Side-chain swaps in an antibody Fv against a TFIIS-type domain

The Fv covered a mixed surface on its target, a TFIIS-type domain-containing protein from Bacillota: a hydrophobic helix face, nonpolar strand residues, nearby loops and an acidic C-terminal tail. Every structure and outcome here was computed, with nothing measured.

Target: MEVTDFKALQKWAELPKNIQELIVKNVFCPDCGMTTIVRYTLHNDKAGIVLKGKCKKCGHDVARFVEDE

Starting Fv: VH: QVQLQESGPGLVAPSQSLSITCTVSGFSLKYYTINWVRQPPGKGLEWLGMILPDDLTFYNSALKSRLSISKDNSKSQVFLKMNSLHTDDTARYYCARELKLIFKYWGQGTTLTVSS VL: DIVLTQSPASLSASVGETVTITCRASGNIDGLLAWYQQKQGKSPQLLVYYASNLADGVPSRFSGSGSGTQYSLKINSLQPEDFGSYYCQHHNVNQSTFGGGTKLEIK

Predicted complex (target, then binder):
Amino acid sequence: MEVTDFKALQKWAELPKNIQELIVKNVFCPDCGMTTIVRYTLHNDKAGIVLKGKCKKCGHDVARFVEDE
Amino acid sequence: QVQLQESGPGLVAPSQSLSITCTVSGFSLKYYTINWVRQPPGKGLEWLGMILPDDLTFYNSALKSRLSISKDNSKSQVFLKMNSLHTDDTARYYCARELKLIFKYWGQGTTLTVSS
Amino acid sequence: DIVLTQSPASLSASVGETVTITCRASGNIDGLLAWYQQKQGKSPQLLVYYASNLADGVPSRFSGSGSGTQYSLKINSLQPEDFGSYYCQHHNVNQSTFGGGTKLEIK
Repeated sequence: MEVTDFKALQKWAELPKNIQELIVKNVFCPDCGMTTIVRYTLHNDKAGIVLKGKCKKCGHDVARFVEDE
Repeated sequence: QVQLQESGPGLVAPSQSLSITCTVSGFSLKYYTINWVRQPPGKGLEWLGMILPDDLTFYNSALKSRLSISKDNSKSQVFLKMNSLHTDDTARYYCARELKLIFKYWGQGTTLTVSS
Repeated sequence: DIVLTQSPASLSASVGETVTITCRASGNIDGLLAWYQQKQGKSPQLLVYYASNLADGVPSRFSGSGSGTQYSLKINSLQPEDFGSYYCQHHNVNQSTFGGGTKLEIK
């Protein structure tokens, strides 16, 4: 994981580690379907966090939005 | 407060098409995925499909050819459409808001009867 | 696609008893499993998420457990208000499925 946005890191760190692991394993890749996101960066958003990185299976760019409560 | 409410035609003839609307309040459809679930009388829950914030959709593979989910963010409405209805489509239809892969908030459901 | 096999399909028990409902997945789901209670005529209500986390307001007599392909919901000291139907669910980024359900009747 590489950090792009400190506020995004703070939001991410508040999630329990097991929830973080579930989220990174449940990312959609157009080529592979469900995949794990790797080499990702964290980006702050008003309604949550965006993870941007690569599909573990094929290396395609993938992203996942993580909603605030 | 988060609320979802389904509305639909109630009674529809076989071979016709269905449109059910999920109206939401207390949150924006720009940020949350909405799932559709149905339950035939006396039977279990069956997932139908979902629409993501970016309008990407996924469907139950057994029903995919007959289903379409769309939304209008400005109206806070999600639409479930189903073609070629048959009596087995008689069910209570729910929408639910997803949060981190969990369906915490559900509508009350609306009943569809498919009968000649 | 993941298939969930839930058992038993129906169950009768007395107030005060302990019951266990099981849910078996056709493949590893890594604890991404929820349990719902449904009272007749009502919407499903979340009981447990991520296999073992109790949802807010759910009595501590409910508990979830399991990993891999095997999961269970346990209800200790059964109360009259616990009768109804119970469903397990697996939901991931592009698919969802429910178990067949368990109807719990109080003797």

Binder residues are marked HC (heavy chain) or LC (light chain) and numbered sequentially along each chain. Unmarked residues belong to the target. The baseline was the best design so far, initially the starting Fv.

The first mutant combined HC Y31R and HC L101Y. The original tyrosine lay against A47 and F65, and the leucine against N26. Relative to the baseline, the pair was predicted to bind far worse. No reliable pose emerged, so contacts could not explain the drop.

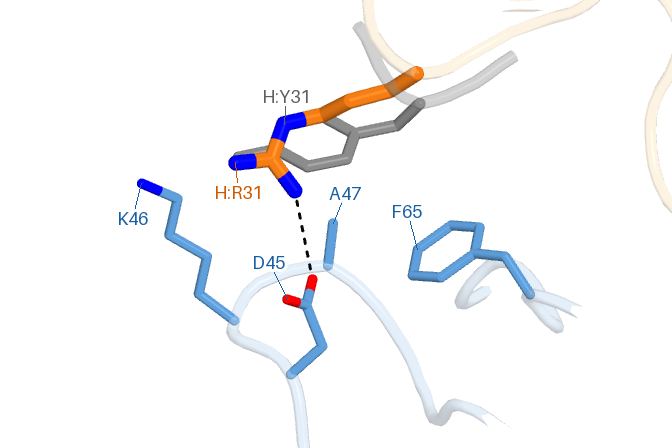
HC Y31R, with the old side chain gray, the new one orange, and target D45, K46, A47 and F65 blue. Only one of the repeated predictions is pictured each time, with dashes for its possible hydrogen bonds; only those that persist from model to model count as bonds in the text.

HC Y31R was then paired with HC L99F, replacing a leucine that touched E67 and E69. The predicted effect was much weaker binding. Again the Fv could not be placed with confidence. Suspicion fell on the shared arginine, although it was never tested alone.

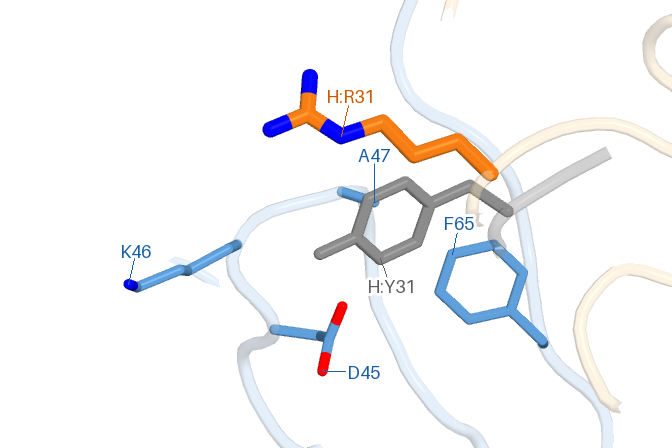
HC Y31R beside target D45, K46, A47 and F65.

Next came HC L52V and LC N94M. The leucine had no stable target contact, and the asparagine only grazed F28, G33 and M34. Predicted affinity improved, and both swaps entered the baseline. Methionine settled against those same residues while valine stayed uninvolved, suggesting that a longer nonpolar side chain filled this patch better.

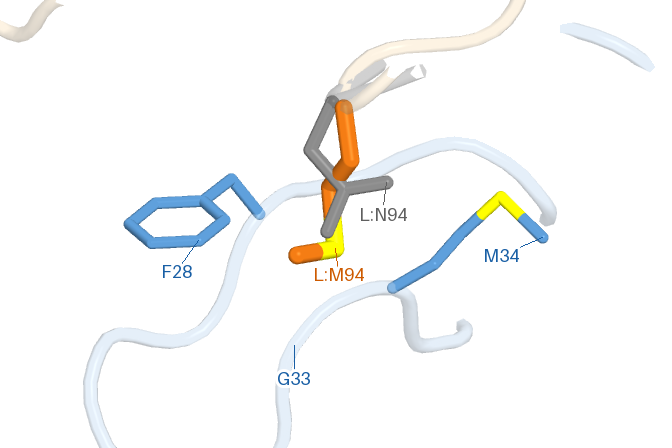
LC N94M beside target F28, G33 and M34.

LC Y50F and LC V93A changed a tyrosine resting on I19 and L22 and a valine touching N26, V27, F28 and M34. The pair hindered modelled binding. Phenylalanine kept the helix contacts, but alanine no longer reached N26 or F28, making the shortened side chain the likelier cause.

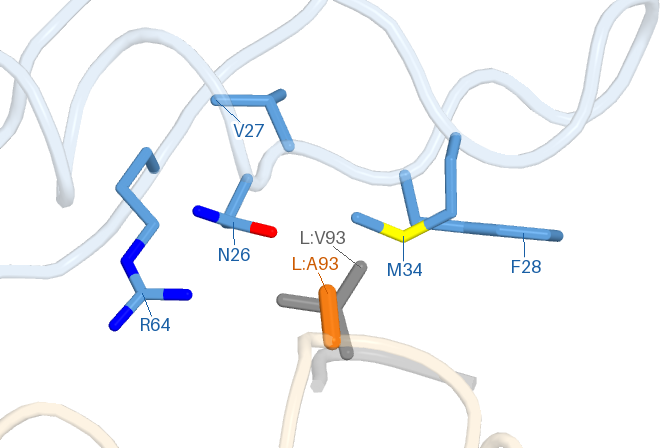
LC V93A with target N26, V27, F28, M34 and R64.

HC L101T replaced the leucine against N26, while HC F103I changed a residue without steady target contact. With these swaps, the Fv was predicted to grip better, and both were kept. Threonine hydrogen-bonded to N26, plausibly suiting its amide better, while isoleucine made no lasting contact. N26 also gained packing from LC L32 and a hydrogen bond from the backbone of LC V93, which let go of M34.

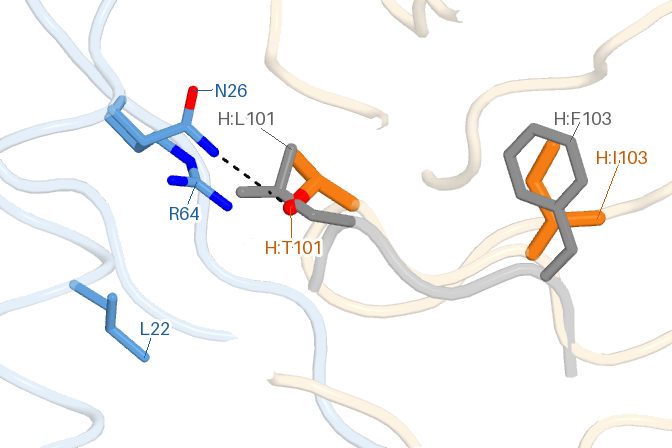
HC L101T and HC F103I with target L22, N26 and R64.

HC Y32K and HC L99R put positive charges by the tail. The tyrosine had touched E67 and hydrogen-bonded to the D68 backbone, while the leucine touched E67 and E69. The computed interaction was strongly disfavoured. Lysine kept only E67 and arginine only E69. HC R97 gained a hydrogen bond to the E69 backbone, but HC K104 lost its E69 salt bridge. Added charge apparently could not replace the existing fit.

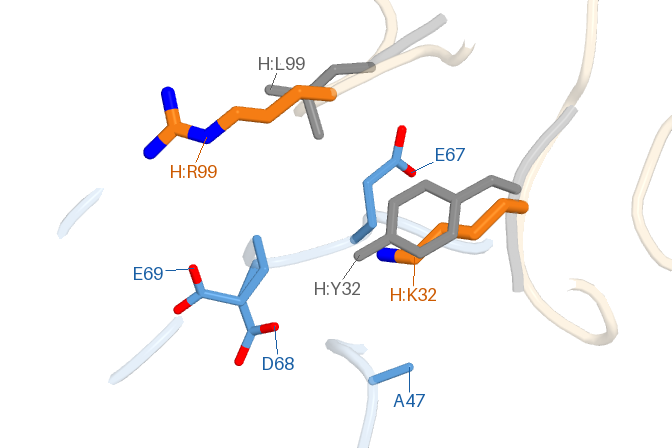
HC Y32K and HC L99R with target A47, E67, D68 and E69.

HC Y32D changed the same tyrosine, and HC E98Q neutralized a glutamate close to the like-charged E67. Against the baseline, this mutant was expected to bind far worse. It gave no trustworthy pose, though trading a ring for a carboxylate beside an acidic tail was a plausible cause.

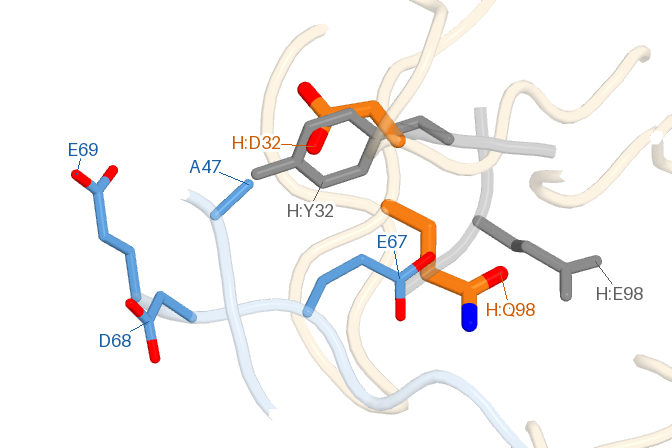
HC Y32D and HC E98Q with target A47, E67, D68 and E69.

HC Y31F and HC Y105I replaced tyrosines, the former now touching K46, A47 and F65, the latter brushing E69. The predicted effect was weaker binding. Phenylalanine lost K46 and isoleucine had no steady contact, although HC K100 gained a salt bridge with E69. Either tyrosine's polar tip may have suited its charged neighbours.

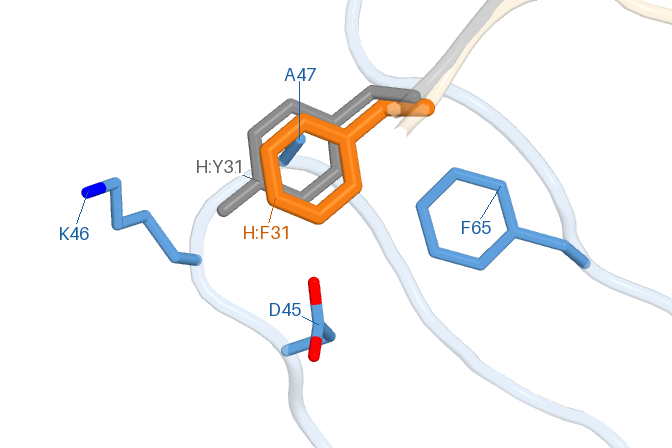
HC Y31F beside target D45, K46, A47 and F65.

HC L56W enlarged a residue on F28, and LC Y50T removed the ring on I19 and L22. Predicted affinity was severely compromised. Tryptophan stayed on F28, but threonine met P16, N18 and I19 in a shifted pose. Despite new packing elsewhere, E67 lost its contact with HC L99 and a hydrogen bond from HC K100. The ring had probably helped position the Fv.

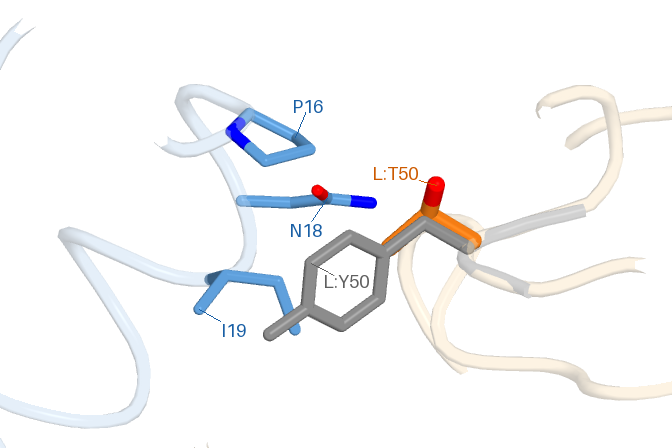
LC Y50T near target P16, N18 and I19, with the old binder overlaid on the new pose.

HC P53R replaced a proline lacking steady contact. Alongside it, HC K100R replaced a lysine that touched L15 and V66 and hydrogen-bonded with E67. The pair helped modelled binding and joined the baseline. HC R53 formed a salt bridge with D45 and took over F65 from HC Y31, while HC Y32 gained A47. HC R100 kept the hydrogen bonds and traded L15 packing for E67. The salt bridge was an appealing explanation, but neither swap was isolated.

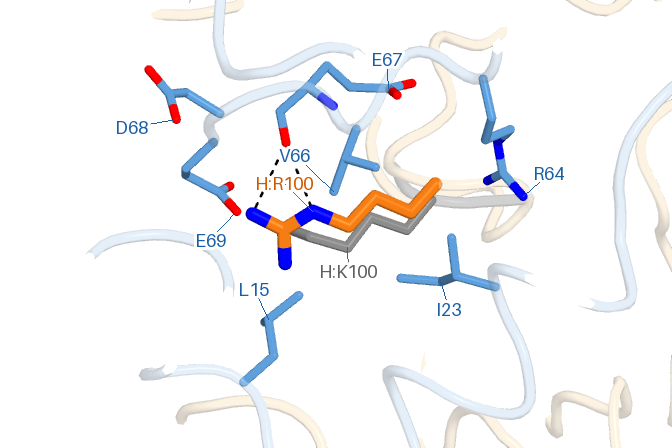
HC K100R with target L15, V66, E67 and their neighbours.

HC Y32F removed the hydroxyl from the tyrosine bonded to D68, and HC R100N shortened the arginine on V66 and E67. With this pair, the Fv was predicted to grip about the same, so the baseline stood. Phenylalanine kept A47 and E67 without the D68 bond. Asparagine retained the backbone bond to E67, touched I23 and hydrogen-bonded to R64, perhaps offsetting the losses.

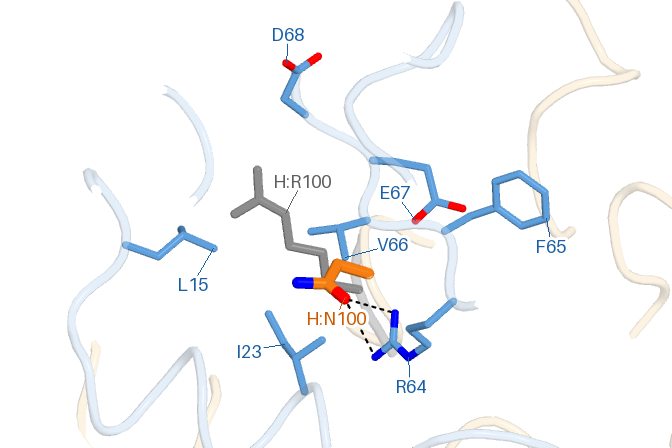
HC R100N with target I23, R64, V66, E67 and their neighbours.

HC L99P and LC Y50G replaced the leucine on E67 and E69 and the tyrosine on I19 and L22. The computed interaction was disfavoured. Proline kept only E69, glycine scarcely reached the helix, and HC Y32 lost its D68 bond. New hydrogen bonds from HC R97 to the tail's backbone apparently did not repay the lost packing.

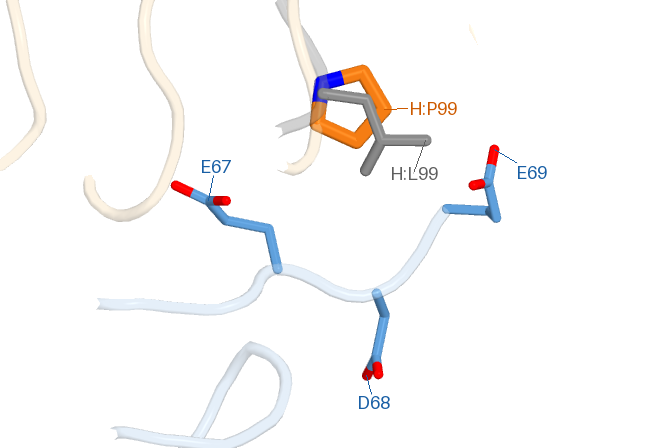
HC L99P beside target E67, D68 and E69.

LC L32E and LC M94Q replaced the leucine on L22 and N26 and the methionine on F28, G33 and M34. Relative to the baseline, predicted binding was worse. Glutamate hydrogen-bonded to N26 and glutamine to the M34 backbone, but packing on L22 and M34 disappeared, along with some tail contacts. These sites seemed to prefer nonpolar partners.

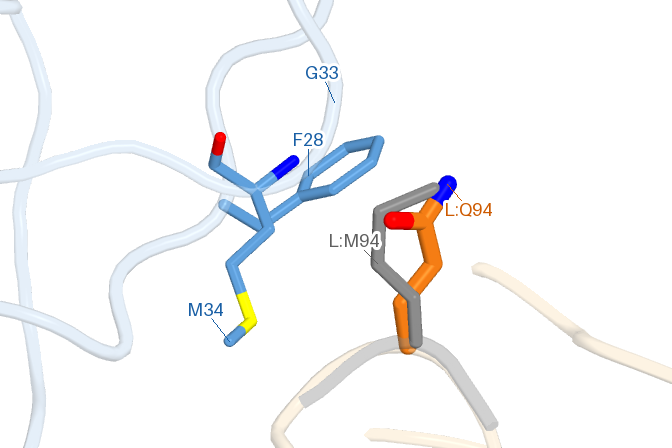
LC M94Q beside target F28, G33 and M34.

HC Y32W and HC L56R changed the tyrosine contacting A47, E67 and D68 and the leucine on F28. The expected effect was weaker binding. Tryptophan retained only E67, which lost packing from HC R100, while the new arginine still touched F28. An oversized ring or a charge against F28 could have been responsible.

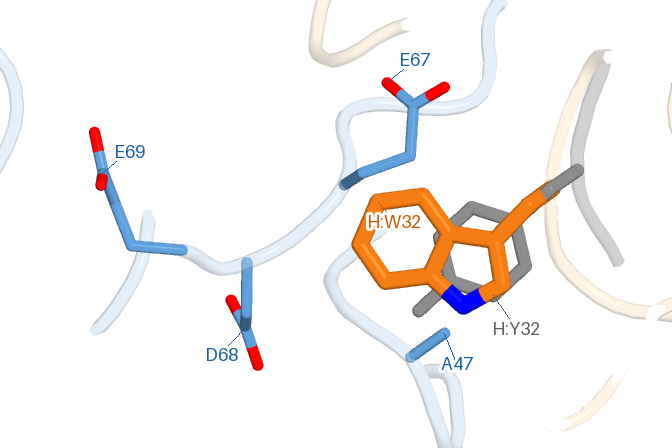
HC Y32W with target A47, E67, D68 and E69.

HC Y31W enlarged the ring on K46 and A47, and LC D30I replaced an aspartate that skimmed L22. Predicted affinity was essentially unaltered, and neither swap was kept. Tryptophan preserved the ring's contacts, isoleucine reached K25, and HC Y32 lost its D68 bond, so gains and losses may have cancelled.

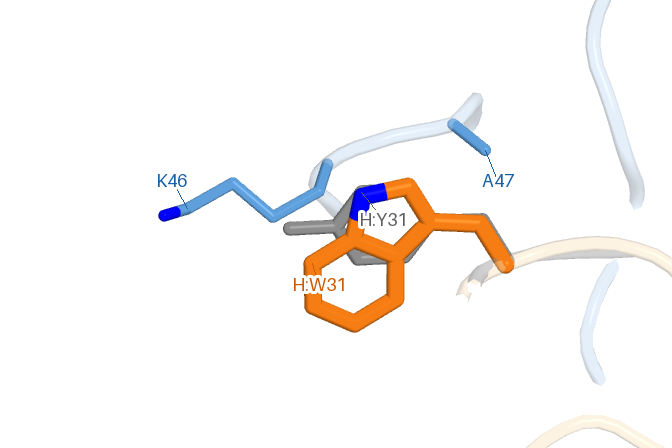
HC Y31W beside target K46 and A47.

The best design carried HC L52V, HC P53R, HC K100R, HC L101T, HC F103I and LC N94M. It was predicted to bind far better than the start, with a confidently modelled interface.

Final Fv: VH: QVQLQESGPGLVAPSQSLSITCTVSGFSLKYYTINWVRQPPGKGLEWLGMIVRDDLTFYNSALKSRLSISKDNSKSQVFLKMNSLHTDDTARYYCARELRTIIKYWGQGTTLTVSS VL: DIVLTQSPASLSASVGETVTITCRASGNIDGLLAWYQQKQGKSPQLLVYYASNLADGVPSRFSGSGSGTQYSLKINSLQPEDFGSYYCQHHNVMQSTFGGGTKLEIK

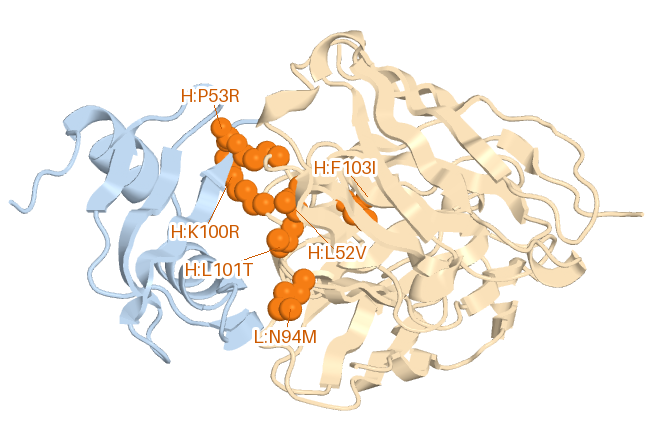
The final complex, with the target pale blue, the binder pale orange and side chains changed from the start as orange spheres.

Overall, the predictions favoured nonpolar cover for the V27, F28 and M34 patch, supplied by HC L56, HC F58, LC V93 and LC M94. The helix suited an aromatic ring at LC 50 and leucine at LC 32. Polar partners fitted at specific sites: HC T101 at N26, HC R53 at D45, the HC 100 backbone at E67, and HC K104 and HC Y105 at E69. Aromatic rings were preferred at HC 31 and HC 32, with tyrosine unbeaten, as was leucine at HC 99.

Because the swaps came in pairs, these preferences remained inferences. The predictions argued against replacing those heavy-chain rings with charges, shrinking LC Y50 or LC V93, and trading hydrophobic packing for polar contacts.